# Side-chain recognition between a nanobody and a Paenibacillus core-binding domain protein

The target was a core-binding (CB) domain-containing protein from an unclassified Paenibacillus.

Target sequence: MTDFDFQVDNFMLFCSSKNLSRKTMASYEQALKLFGQYLKQQFKIEEVTKVQTGHIRQYIKYLRERGKYTVVSTEESKEVNHPESRSDFKKDISTATIANYVRNIKVFFNYLHDVEKEIPKNPLTNVESPKIERKIKKTLAP

Starting nanobody, numbered sequentially along the chain: EVQLVESGGGVVQPGGSLRLSCVASRIDLEDRQTAWYRQTPGNQRDWLATIFENGSTDYADSVKGRFTVSRDNAKNTVYLQMNSLRPEDTALYYCRDLMDGYWGQGTLVTVSS

Every structure and binding outcome described here came from computation, and none from measurement.

1. The L98E swap was predicted to compromise affinity severely relative to the starting design, the first parent. In the binder's CDR3, L98 had only grazed target K106 and N110. With glutamate there, the complex could not be modelled reliably. The site may disfavor an acid, since the target's own D114 lay nearby.

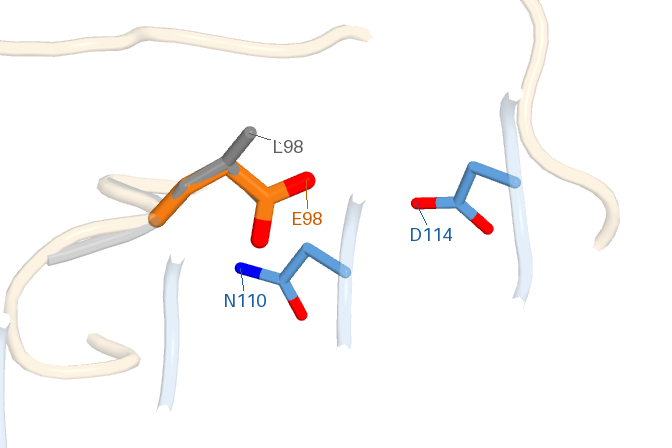
L98E overlaid on the parent's pose near target N110 and D114, with the old side chain gray, the new one orange and target residues blue. Only one of the repeated predictions is pictured each time, with dashes for its possible hydrogen bonds; the description keeps to bonds found in a majority of the models.

2. Carrying R96N, the binder was predicted to bind less well than the parent. R96, also in CDR3, had made marginal contact with target N110 and T125, and the variant had no dependable binding geometry. Asparagine is shorter and uncharged, so the loss of reach, charge or both may have mattered.

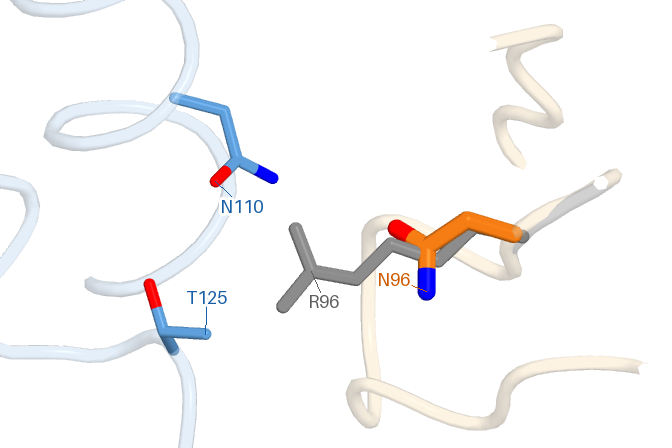
R96N with target N110 and T125.

3. When D100Y was introduced, the computed verdict was a large impairment. The binder's CDR3 aspartate had hydrogen-bonded to target S129, whereas the tyrosine variant found no convincing placement. A bulky, neutral ring was probably a poor substitute for a small carboxylate on this lysine- and arginine-rich surface.

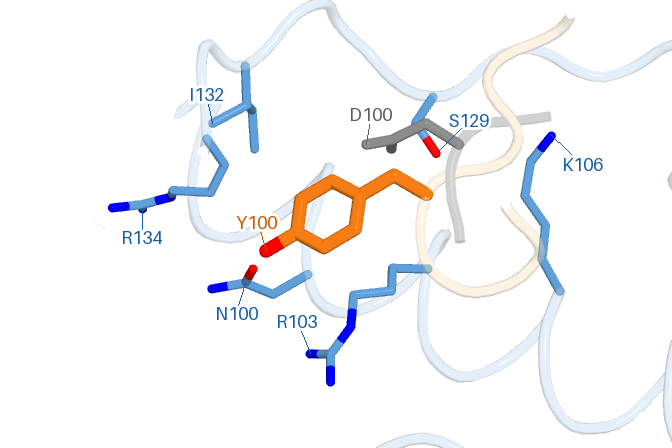
Binder swap D100Y with target residues including R103, K106, S129 and R134.

4. For D28I, the result was poorer predicted binding. The binder's D28, in CDR1, had just brushed target K137, and the variant's position on the target was uncertain. So faint a contact did not explain the loss, although the acid may have supplied a weak attraction or helped shape its loop.

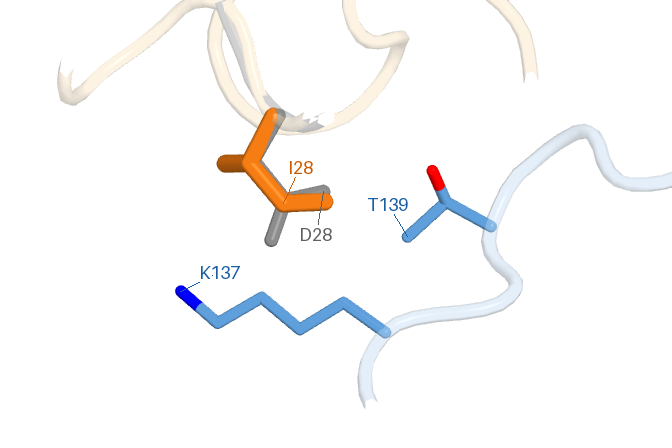
D28I overlaid on the parent's pose near target K137 and T139.

5. The S56D swap sharply reduced predicted affinity. S56, in CDR2, had rested against target K18, and no reliable complex emerged with aspartate. An acid beside a lysine might seem favorable, but aspartate also lacks serine's ability to donate a hydrogen bond, which may have counted for more.

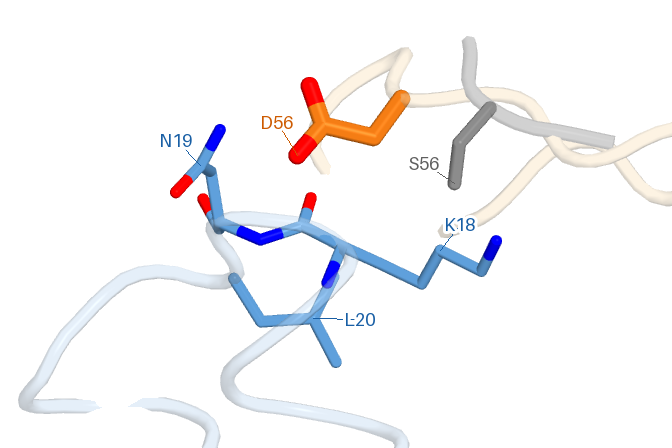
S56D with target K18, N19 and L20.

6. With L98F, the binder was predicted to bind far better than the parent. Where leucine had scarcely reached the target, F98 lay against N110 and Y111 and hydrogen-bonded to N110 through its own backbone. The binder's R96 also gained a salt bridge to target D114. The broad ring probably filled space along this helix and seated CDR3 more firmly. This variant became the parent.

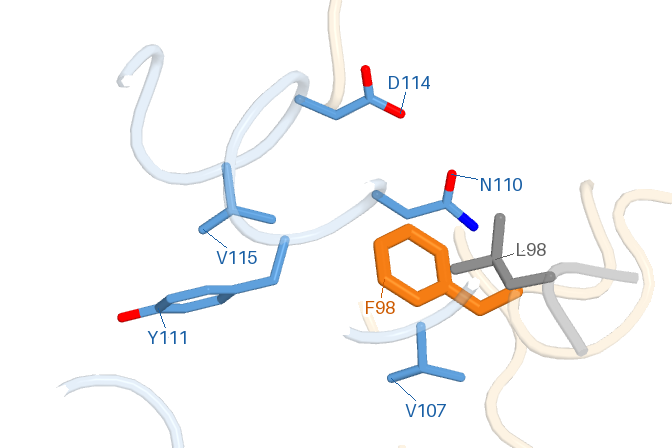
L98F with target V107, N110, Y111, D114 and V115.

7. Introducing N54E brought a large impairment in modelled binding. In CDR2, N54 had hydrogen-bonded to the backbone of target K18 and N19. Glutamate instead contacted L20 and bonded to T24 and to both the backbone and side chain of S21. The binder shifted, and its Q33 met target V107. These new contacts apparently did not make up for losing the short amide's fit to the target backbone.

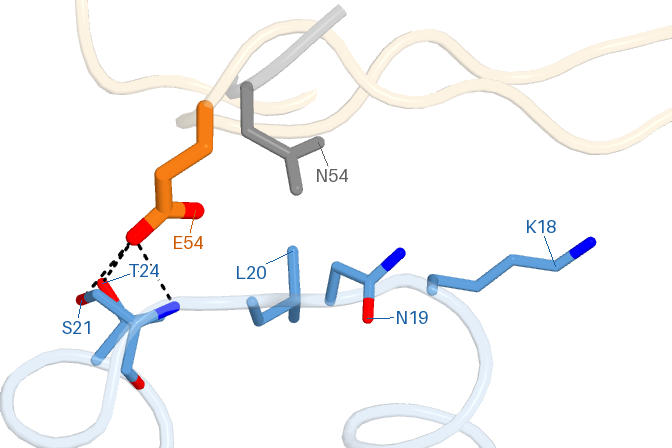
N54E with target K18, N19, L20, S21 and T24.

8. R26Y left predicted binding essentially unaffected. Arginine and tyrosine at this CDR1 position both leaned on target I136, suggesting that the contact needed some nonpolar surface but no positive charge. The swap was not carried forward.

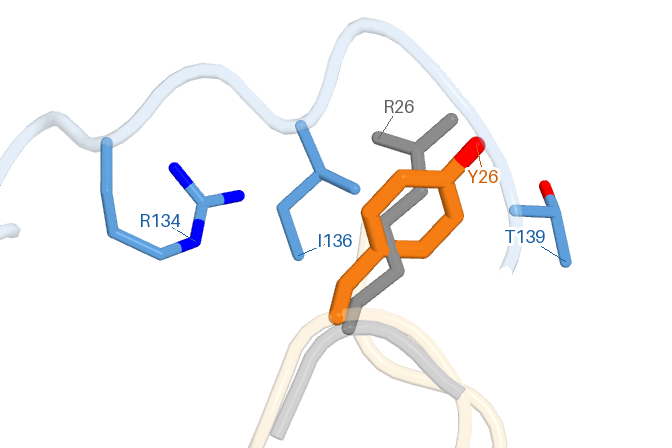
R26Y with target R134, I136 and T139.

9. The D100R swap was predicted to weaken affinity greatly. In the L98F parent, D100 had lain against target R103 and formed a salt bridge with it. The arginine variant could not be placed with confidence, plausibly because reversing the charge turned attraction into repulsion.

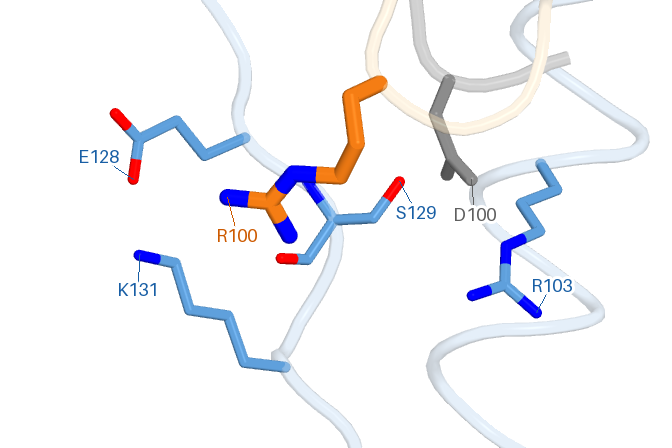
D100R overlaid on the parent's pose near target R103, E128, S129 and K131.

10. Bearing D100W, the binder fell far below the parent in predicted binding. Tryptophan still touched target R103 but could not form the salt bridge. The binder's F98 lost contact with target Y111, and its R32 no longer lay close to R103. Neither aromatic contact nor relief of that like-charge pairing appeared to compensate for the missing acid.

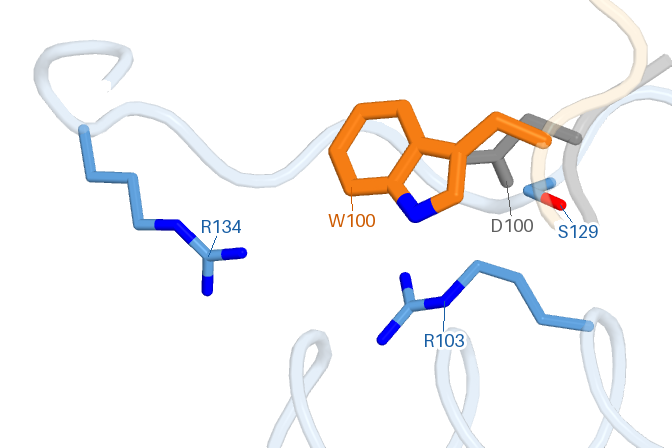
D100W with target R103, S129 and R134.

11. When S56N was introduced, the computed verdict was little or no change. In this parent, S56 hydrogen-bonded to the backbone of target K18, and asparagine did the same. Both side chains can donate to a backbone carbonyl, which could explain why asparagine was tolerated and the similarly sized aspartate was not. The parent kept its serine.

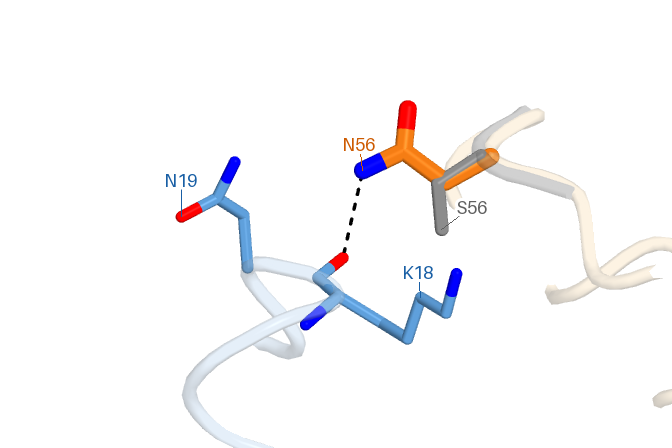
S56N with target K18 and N19.

12. The outcome of F98I was poorer predicted binding. Isoleucine kept the backbone hydrogen bond to target N110 and touched V107 and N110, but not Y111. The salt bridge from binder R96 to target D114 disappeared, as did the contact of binder M99 with V107. As with leucine, hydrophobicity alone seemed insufficient, and the larger, flat ring probably supported its neighbors better.

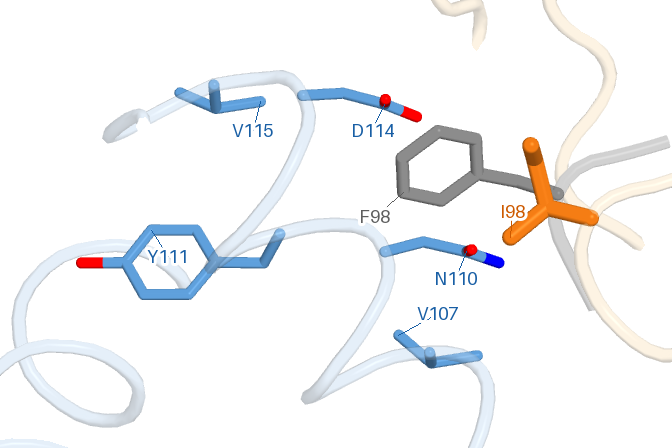
F98I with target V107, N110, Y111, D114 and V115.

13. The M99F swap heavily compromised predicted affinity. This CDR3 methionine had sat against target V107. Phenylalanine touched both V107 and R103, but the adjacent binder residue F98 lost its contact with Y111. A rigid ring may have disturbed the loop where a flexible chain could adapt.

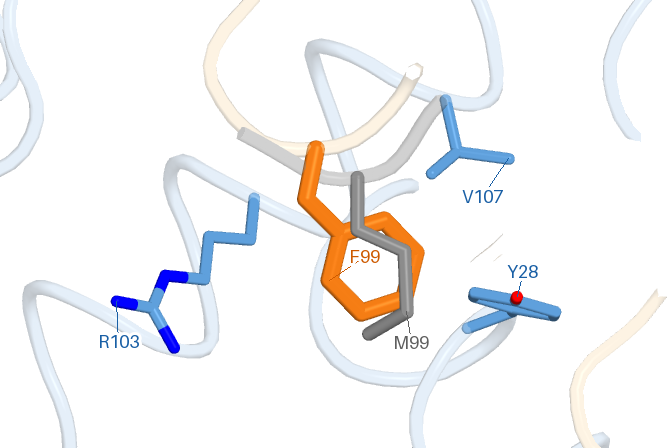
M99F with target Y28, R103 and V107.

14. Carrying G101D, the binder improved on the parent in predicted binding. The CDR3 glycine had made no persistent contact with the target. Aspartate formed a salt bridge with K106 and a hydrogen bond with N110, which sit one turn apart on a target helix. A short carboxylate appeared well suited to engaging both. The new parent carried L98F and G101D.

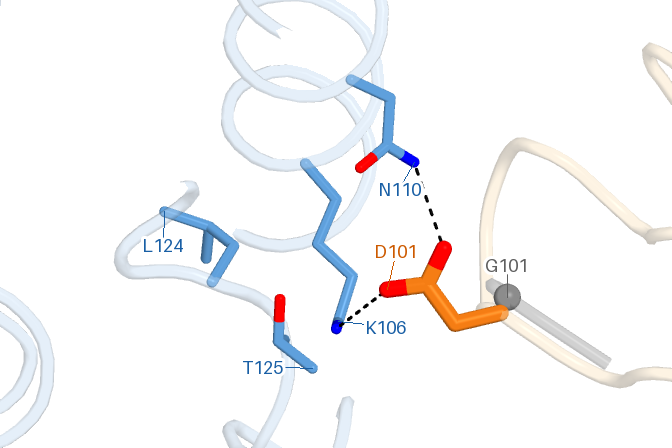
G101D with target K106, N110, L124 and T125.

15. With R96K introduced, the computed verdict was improvement. Lysine preserved arginine's hydrogen bond to target N110 and salt bridge to D114. Around it, binder F98 exchanged contacts with target V107 and Y111 for one with V115, and binder D101 settled against K106. The slimmer cation may have let the loop fit better while keeping the charge that asparagine had removed. R96K joined the parent.

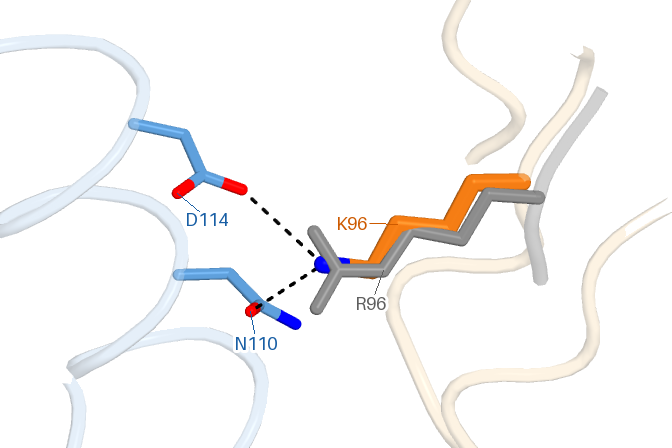
R96K with target N110 and D114.

16. D100R, tried again in this parent, gave much poorer predicted binding. D100 had been lying against target R103, salt-bridged to it and hydrogen-bonded to S129. With arginine, the model again offered no trustworthy arrangement. The added acid at binder position 101 evidently did not make a cation acceptable next door.

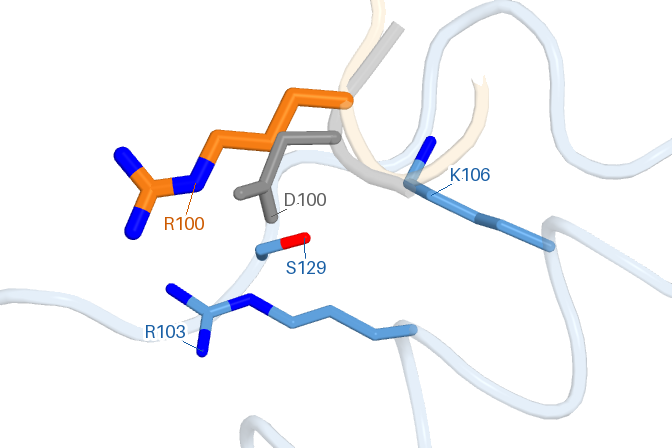
D100R overlaid on the parent's pose near target R103, K106 and S129.

17. The D101A swap cut predicted affinity steeply. Alanine made no lasting contact with the target, giving up the close fit and salt bridge with K106 and the hydrogen bond to N110. Binder F98 also lost touch with target V115. This supported the inference that the earlier gain came from the carboxylate rather than simply from replacing a flexible glycine.

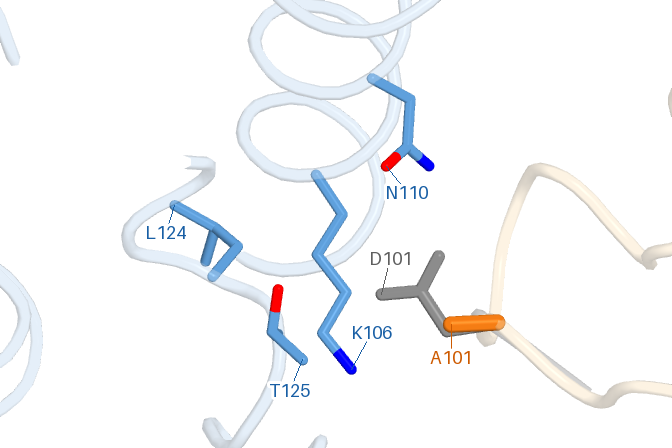
D101A with target K106, N110, L124 and T125.

18. With D101E, the binder was predicted to bind far less well than the parent. Glutamate still lay against target K106 and hydrogen-bonded to N110, but the salt bridge was gone. The extra methylene probably carried the carboxylate out of position, so that keeping the charge was not enough.

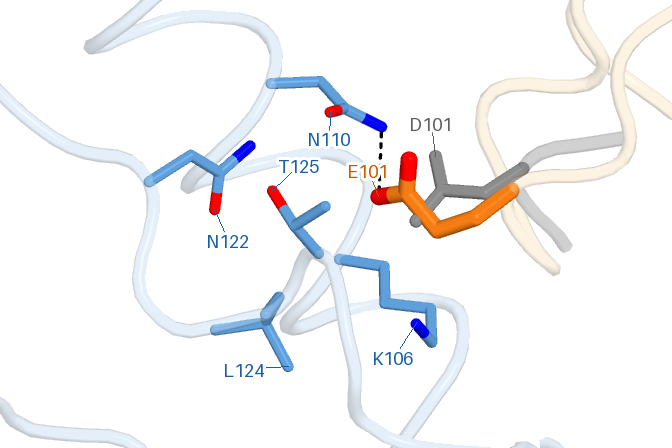
D101E with target K106, N110, N122, L124 and T125.

The best design overall was variant 15, which combined R96K, L98F and G101D, all in CDR3. It had a confidently modelled interface and was predicted to bind far better than the starting nanobody.

Final sequence: EVQLVESGGGVVQPGGSLRLSCVASRIDLEDRQTAWYRQTPGNQRDWLATIFENGSTDYADSVKGRFTVSRDNAKNTVYLQMNSLRPEDTALYYCKDFMDDYWGQGTLVTVSS

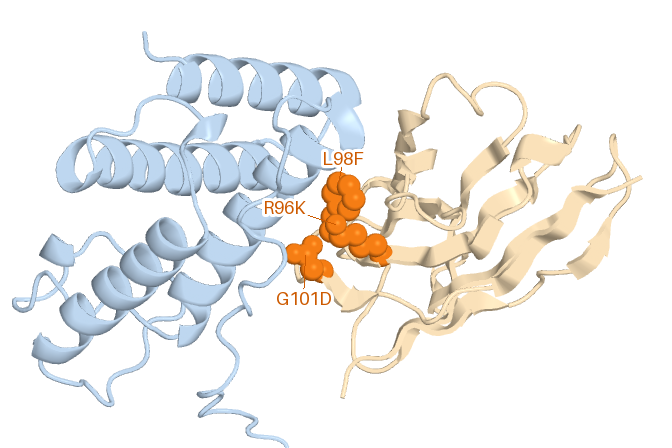
The final complex, with the target pale blue, the binder pale orange and the side chains that differ from the start as orange spheres.

The predictions favored a CDR3 that complemented the target helix from R103 to V115 in both charge and shape. At binder position 96 they preferred a long cation facing D114, lysine more than arginine. Position 98 did best with phenylalanine against N110, and position 99 with flexible methionine against R103 and V107. Aspartate was favored at 100, for R103 and S129, and at 101, for K106 and N110.

CDR2 held a second patch, where the models favored small hydrogen-bond donors facing the target backbone at K18 and N19: asparagine at 54 and serine or asparagine at 56. Binder F52 covered target F14, K18 and L20, while T57 and D58 engaged K18. Elsewhere, binder Q33 bonded to target Y28, and framework Y37 and W47 met the helix around D114 and V115. None of these supporting residues was varied, so their preferences remained unknown. In CDR1, position 26 accepted arginine or tyrosine, and position 28 did better with aspartate than isoleucine.

The predictions argued against the acids tried at binder positions 54, 56 and 98, asparagine at 96, aliphatic residues at 98, phenylalanine at 99, and aromatic or positive residues at 100. At 101 they disfavored both removing the acid and lengthening it, suggesting that an opposite charge helped on this target only when the side chain placed it accurately.